# Side-chain edits in a nanobody designed against a YceD family protein

The target was a YceD family protein from Phenylobacterium sp., possibly a single domain of it: MSDPWNRIVKLHEVSRGPLKLTLEAGGAERADIARRLDLESLSSFRAEIVAAPWLDGLELSGRFDATVEQICGVSLEPFEASVTGDIAVRIVPAGSAHAPPPEEGDLEFDADSPDAPDVIADDAVNIAEYLVEHLSLELDPFPRKPGVTFDYAPPTEGLSPFAALRKLVEPKA

The starting binder was a 112-residue nanobody, numbered sequentially rather than by an antibody scheme: EVQLVESGGGLVQAGGSLRLSCVASGITSLSIVMAWYRQPPGNERDWVATIMPRGGTYADSVKGRFTVSRDNAKNTLYLQMNSLEPEDTATYYCWDTFGDIWGQGTLVTVSS

Backbone model:
């Protein structure tokens, strides 16, 4: 049974100052995240986050670390990697004077600045959802196990990586 | 070891100004989010101001009178307090949020 990772902060919770939050995904939550992110496994995912008042909303600031298992794109073996990253997200409620203007049709190239705050429909922020999104952005799209080298030769029947690996494992006589 | 040391407190007349400093040692830089709190005599510790990369946010009771700032080259957090009132009398503390480290406090007394 899937158990999505949630950590909700309401905007009013920061009205009297910043909140420091320590988050750690449990086993079922990590299994769900690993499946969603196409990881072999996620053995740890933790974060230190401060939610601080920012304008009529809040800002999430902090860092996370995770230990992931991926498949090496060269050796095709599973391997563990440490992934770390930062989070810095500004959030305002719908109707805020600080929200970006609504889109006016087809997007222009620079219509949405990287500094623009996220807009939420209610007063609740799910910090875990932002963490999962940021973990996804830090994953190496072409993972390689450290120290692995491979003398790749194109297969005679096309571009099959399996044929190249057979040359490494079963040298032709 | 990481330490925060506040300074700049003292006795001031109502309407006056003070600038508090909070100097960090044992780290290469302050956390990107730093805060000021104060504890009035006989009361709980109250939030005053928070500084984030884009600037400060403030409790309603100090908006327009207090300004938080930082000098990263000196590992120093500041609180400029203007138009002080007797209700601002408190021990003022700085907080390094991610390090979860508090300073020892500096006493500000505002006389009428």
């Amino acid at each position: 049974m899937s158990d999505p990772w949630n950590r909700i902060v309401k905007l009013h919770e920061v009205s009297r100052g910043p909140l420091k939050l320590t988050l750690e995904a449990g086993g079922a939550e990590r299994a769900d995240i690993a499946r969603r992110l196409d990881l072999e496994s996620l053995s740890s995912f933790r974060a230190e986050i401060v939610a601080a008042p920012w304008l009529d909303g809040l800002e999430l600031s902090g860092r996370f670390d995770a230990t992931v298992e991926q498949i090496c794109g060269v050796s095709l073996e599973p391997f563990e990697a440490s992934v770390t990253g930062d989070i810095a997200v500004r959030i305002v409620p719908a109707g805020s004077a600080h929200a970006p203007p609504p889109e006016e049709g087809d997007l222009e190239f620079d219509a949405d600045s990287p500094d623009a705050p996220d807009v939420i429909a209610d007063d609740a922020v799910n910090i875990a959802e932002y963490l999962v999104e940021h973990l996804s952005l830090e994953l190496d799209p072409f993972p390689r196990k450290p120290g692995v080298t491979f003398d790749y030769a194109p297969p005679t029947e096309g571009l099959s990586p399996f044929a190249a690996l057979r040359k490494l494992v079963e040298p032709k006589a | 070891e990481v330490q925060l040391v506040e300074s700049g407190g003292g006795l001031v007349q109502a309407g006056g100004s003070l600038r508090l400093s909070c100097v960090a040692s044992g780290i290469t830089s302050l956390s990107i989010v730093m805060a000021w709190y104060r504890q009035p005599p006989g009361n709980e510790r109250d939030w005053v101001a928070t500084i984030m990369p884009r600037g400060g946010t403030y409790a309603d009771s100090v908006k327009g009178r207090f300004t938080v700032s930082r000098d990263n080259a000196k590992n120093t957090l500041y609180l400029q307090m203007n138009s002080l009132e007797p209700e601002d009398t408190a021990t003022y503390y700085c907080w390094d949020t991610f390090g979860d480290i508090w300073g020892q406090g500096t006493l500000v007394t505002v006389s009428s």

The site comprised target strand residues Lys20, Glu48 to Val50, Ala52 to Trp54, Glu59, Ser61, Gly62 and Ala88 to Arg90, with loop residues Arg16 to Pro18 and Leu55. In the starting binder's framework, Asp46 formed a salt bridge with target Arg16, and Trp47 lay against target Arg16 to Pro18 and Pro53. CDR2 and CDR3 supplied the remaining contacts.

All structures and outcomes here were predicted by a structural model, and none was verified by measurement. Each step was compared with the parent sequence, the best design up to that point.

## 1. T97E

Binder Thr97, in CDR3, only grazed target Lys20 and Val50. With T97E, the modelled interface deteriorated sharply, and no reliable pose emerged. Although glutamate can pair with lysine, its charge may have been costly to bury beside Val50.

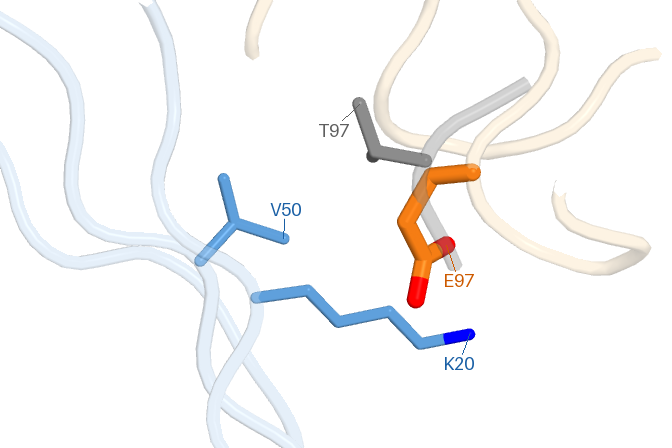
T97E beside target Lys20 and Val50, with the old side chain gray, the new one orange and target residues blue. The close-ups each come from a single predicted structure, whose polar contacts are dashed; the text follows the consensus of the predictions, so the two can differ.

## 2. P53N

P53N replaced a CDR2 proline that had no consistent target contact. The modelled interface deteriorated. Asparagine made no lasting contact either, and neighbouring binder Arg54 stopped packing against target Arg90. Proline restricts the backbone, so it may have held the loop in shape.

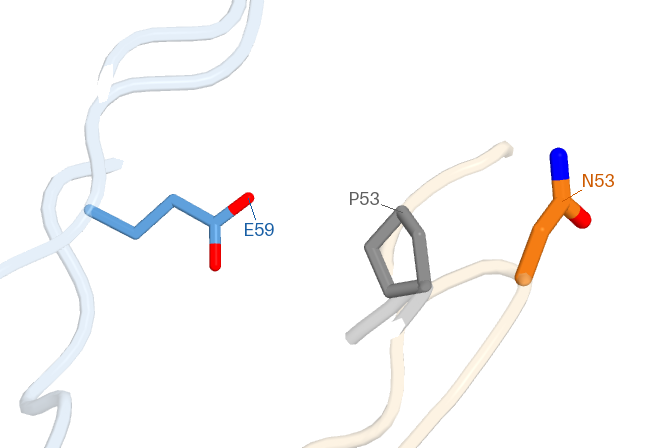
P53N near target Glu59.

## 3. R54V and T57V

In CDR2, binder Arg54 lay against the like-charged target Arg90, while Thr57 rested on target Pro53 and hydrogen-bonded to its backbone. Changing both to valine caused a large deterioration, leaving the binder's placement uncertain. Valine lacks threonine's hydroxyl, a plausible cost, but the two effects could not be separated.

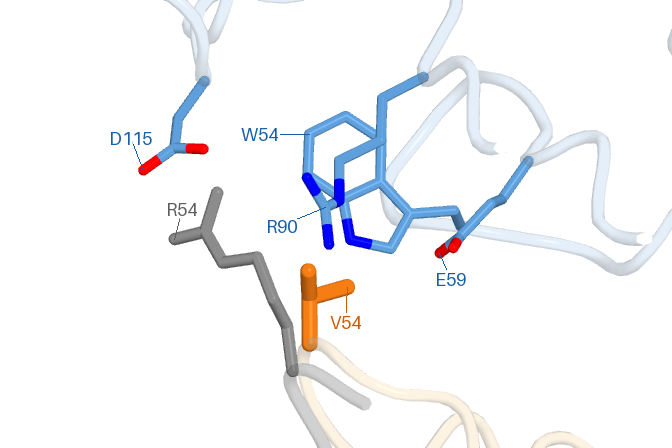
R54V, overlaid on the parent's pose, with target Trp54, Glu59, Arg90 and Asp115.

## 4. A35R and D100E

Binder Ala35 (CDR1) lightly touched target Pro18, and Asp100 (CDR3) brushed target Lys20. After A35R and D100E, the modelled interface deteriorated severely, and no dependable pose was found. Arginine may have crowded the space near Pro18, although the longer acid could also have contributed.

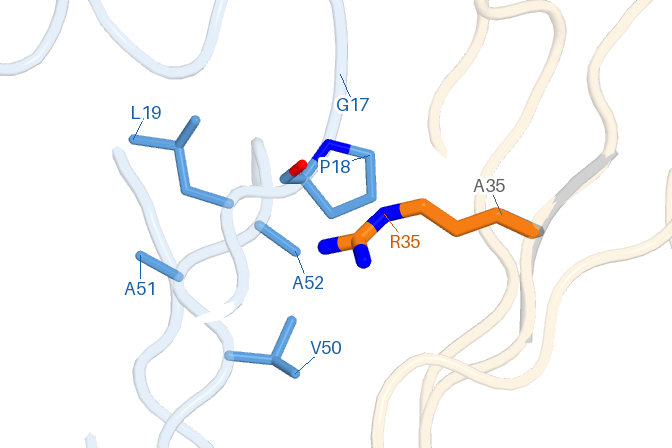
A35R, overlaid on the parent's pose, with target Gly17 to Leu19 and Val50 to Ala52.

## 5. T57S

T57S removed a methyl group from the binder threonine that packed and hydrogen-bonded against target Pro53. The modelled interface improved, and the edit was carried forward. Serine kept the backbone hydrogen bond without the packing, suggesting that the hydroxyl was the useful part and that a smaller residue fitted more easily.

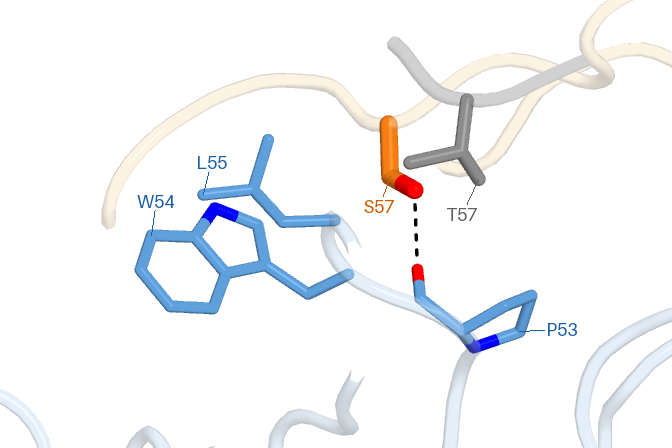
T57S with target Pro53, Trp54 and Leu55.

## 6. R54K and F98Y

In the new parent sequence, binder Arg54 hydrogen-bonded to the backbone of target Ala88, formed a salt bridge with Asp115, and met Arg90 through packing and a backbone hydrogen bond. Binder Phe98, in CDR3, covered target Glu48, Ile49, Val50 and Gly62, with its backbone bonded to Lys20. Together, R54K and F98Y made the modelled interface deteriorate.

Lysine kept the salt bridge but lost the bond to Ala88. Tyrosine retained the Lys20 bond and Glu48 contact, but exchanged Ile49, Val50 and Gly62 for target Arg63. Either loss might have been responsible.

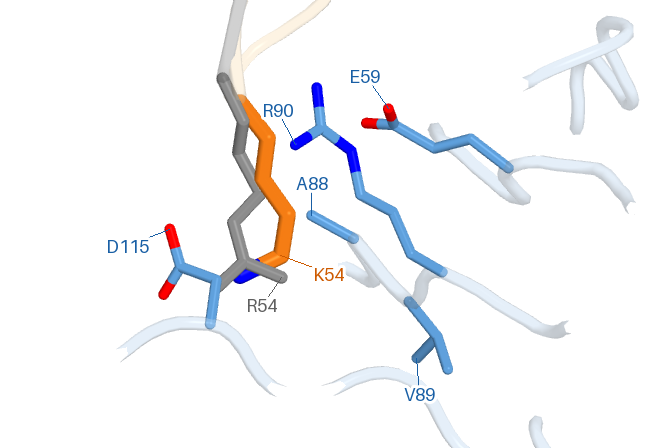
R54K with target Glu59, Ala88 to Arg90 and Asp115.

## 7. F98Y

F98Y was next made alone, adding a hydroxyl to the binder ring that lay over target Glu48 to Val50 and Gly62. The deterioration was large. Only the backbone bond to target Lys20 survived, suggesting that this snug, largely nonpolar patch could not accommodate the hydroxyl. Tyrosine had done less harm alongside R54K, so lysine was probably not the main liability in step 6.

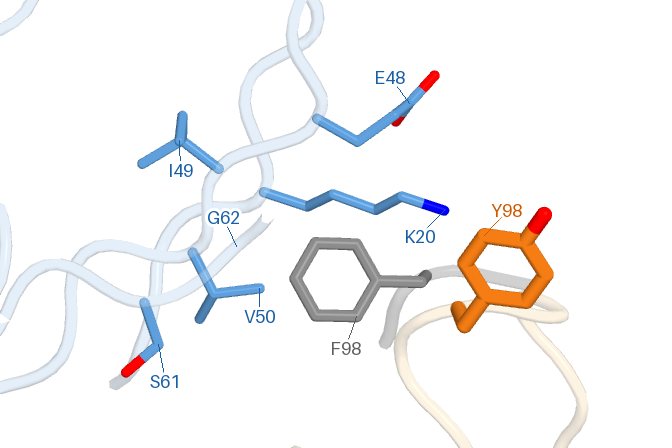
F98Y with target Lys20, Glu48 to Val50, Ser61 and Gly62.

## 8. A35D and F98G

A35D placed an acid at the binder's glancing contact with target Pro18, while F98G removed the ring from the Val50 patch. The modelled interface deteriorated greatly, with no trustworthy pose. Lost aromatic packing and a buried charge were both plausible causes.

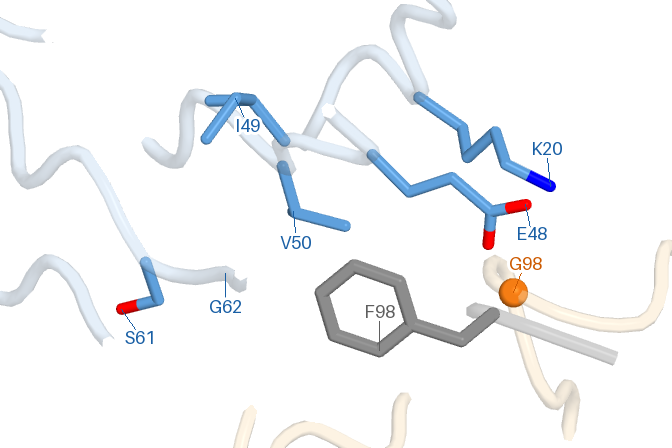
F98G, overlaid on the parent's pose, with target Lys20, Glu48 to Val50 and Gly62.

## 9. M52N

Binder Met52, in CDR2, rested against target Ala52 and Glu59. M52N brought a deterioration of the modelled interface. Asparagine hydrogen-bonded to Glu59 but gave up methionine's packing, and in this setting the new bond apparently did not compensate.

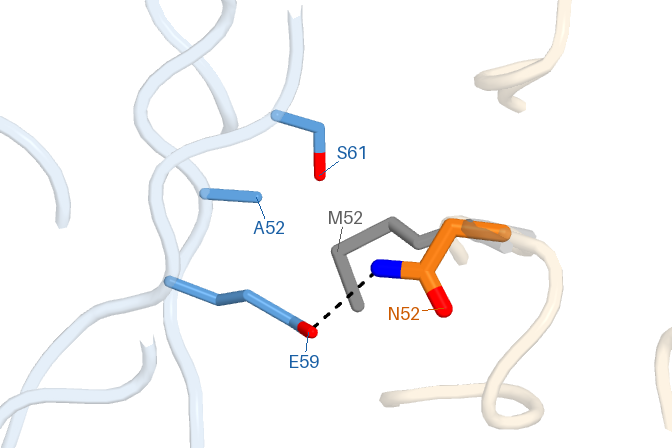
M52N with target Ala52, Glu59 and Ser61.

## 10. S57M and F98R

S57M replaced the binder serine bonded to target Pro53, and F98R replaced the ring over target Ile49 and Val50. The modelled interface deteriorated so far that no pose could be trusted. Methionine offers no hydroxyl, and arginine would bring charge to a hydrophobic surface; either could have been disruptive.

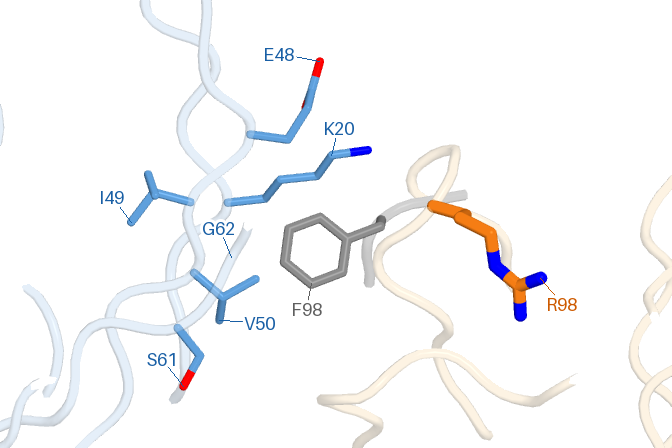
F98R with target Lys20, Glu48 to Val50 and Gly62.

## 11. A35Y and F98Y

Tyrosine replaced both binder Ala35, at the edge of target Pro18, and Phe98, on the Val50 patch. A large deterioration followed, and the pose was unresolved. Because F98Y alone had been very damaging, this step revealed little about position 35.

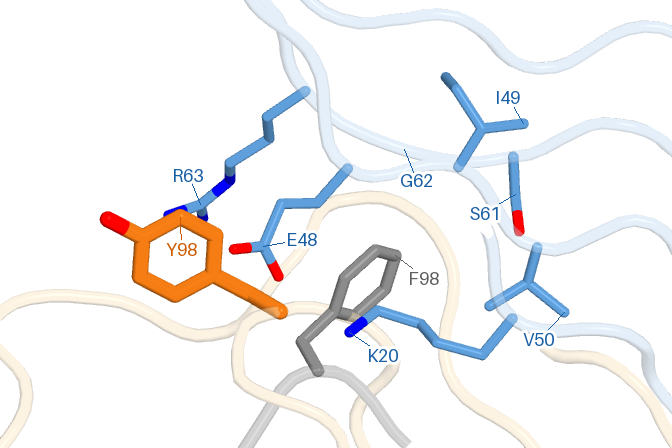
F98Y with target Lys20, Glu48 to Val50, Gly62 and Arg63.

## 12. R54L

R54L removed the binder arginine that bonded to target Ala88 and Asp115 while lying close to the positive Arg90. The modelled interface improved, and this variant became the parent sequence.

Leucine packed against target Glu59, Ala88, Val89 and Arg90, with backbone hydrogen bonds to Glu59 and Arg90. Closer nonpolar packing and relief of charge repulsion probably outweighed the lost salt bridge. Elsewhere, binder Phe98 lost contact with target Gly62.

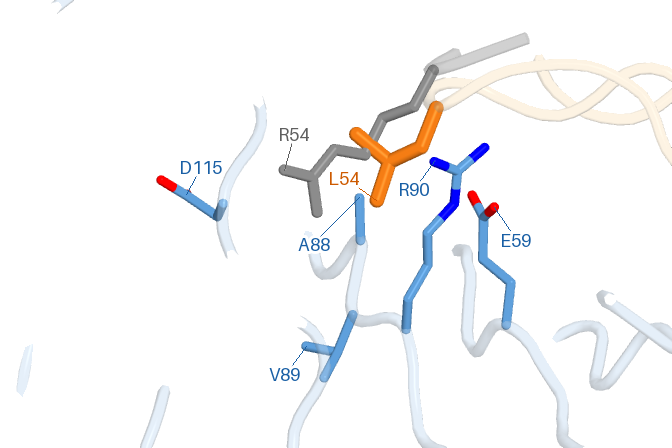
R54L with target Glu59, Ala88 to Arg90 and Asp115.

## 13. L30I

Binder Leu30, in CDR1, had no persistent contact with the target. L30I left the modelled interface essentially unchanged and was not retained. Isoleucine likewise stayed clear of the target, and although binder Phe98 regained target Gly62, this brought no evident benefit.

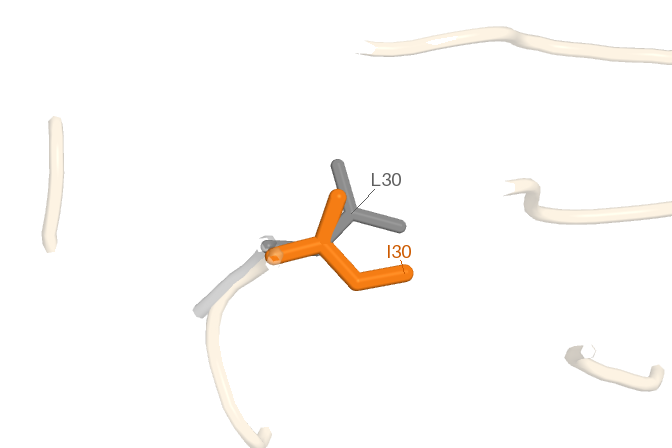
L30I, with no target residue near enough to be drawn.

## 14. L54F and S57I

L54F enlarged the binder residue lying against target Glu59 and Ala88 to Arg90, while S57I replaced the serine bonded to target Pro53. The modelled interface deteriorated.

Phenylalanine kept leucine's packing partners but not its backbone bonds, and isoleucine only skimmed target Ala52, Pro53 and Glu59. Binder Met52 and Phe98 gained some packing, but Phe98 lost its bond to target Lys20, and Trp47 left target Arg16. The added bulk may have shifted the whole binder.

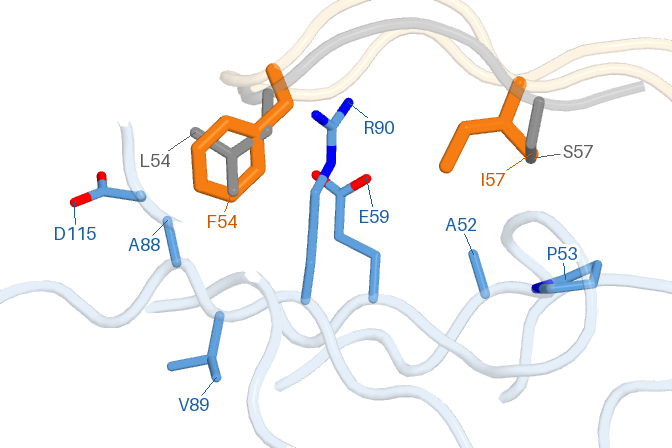
L54F and S57I with target Ala52, Pro53, Glu59 and Ala88 to Arg90.

## 15. M52S and T97I

Binder Met52 packed against target Ala52 and Glu59, whereas Thr97 scarcely reached target Lys20 and Val50. With M52S and T97I, the modelled interface improved, and both edits were kept.

Serine hydrogen-bonded to Glu59, and isoleucine settled against target Pro18, Lys20 and Val50. Binder Ser57 gained contact with target Trp54, while binder Pro53 left target Ser61 and Leu54 lost its backbone bond to Glu59. Asparagine had also bonded to Glu59 without benefit, so serine's smaller size or isoleucine's packing may have mattered; neither edit was tested alone.

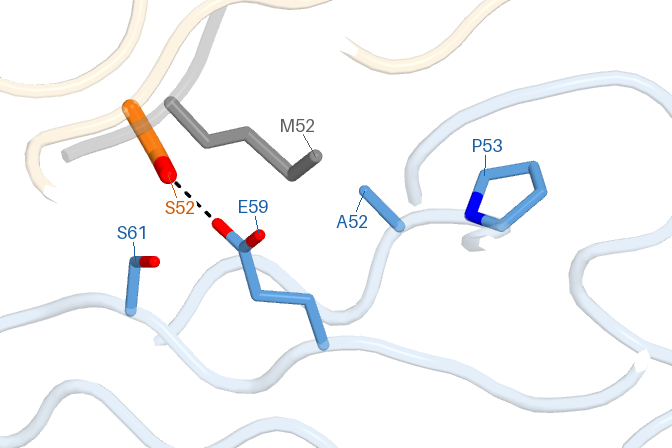
M52S with target Ala52, Pro53, Glu59 and Ser61.

## What the target favors

The best design carried M52S, R54L, T57S and T97I, and its confidently modelled interface was greatly improved over the start: EVQLVESGGGLVQAGGSLRLSCVASGITSLSIVMAWYRQPPGNERDWVATISPLGGSYADSVKGRFTVSRDNAKNTLYLQMNSLEPEDTATYYCWDIFGDIWGQGTLVTVSS

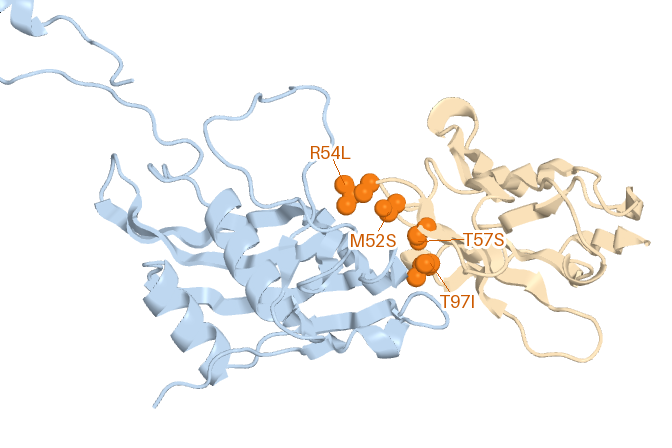
The final complex, with the target pale blue, the binder pale orange and the changed side chains as orange spheres.

The predictions favored nonpolar packing around target Val50, supplied by binder Phe98, Ile97 and Val33, with Ile32 against target Gly62 and Trp47 covering target Arg16 to Pro18 and Pro53. In CDR2, they favored a medium-sized hydrophobic residue at position 54, facing target Ala88 to Arg90, and a small hydroxyl side chain at 57, bonded to the backbone of target Pro53. Serine at 52 suited target Glu59, at least in combination with Ile97, and binder Pro53 was worth preserving.

The clearest changes to avoid in the binder were tyrosine at 98, glutamate at 97, and asparagine at 52 or 53. Charged or bulky residues at 35, glycine or arginine at 98, and nonpolar residues at 57 also accompanied poorer predictions, although only in paired edits.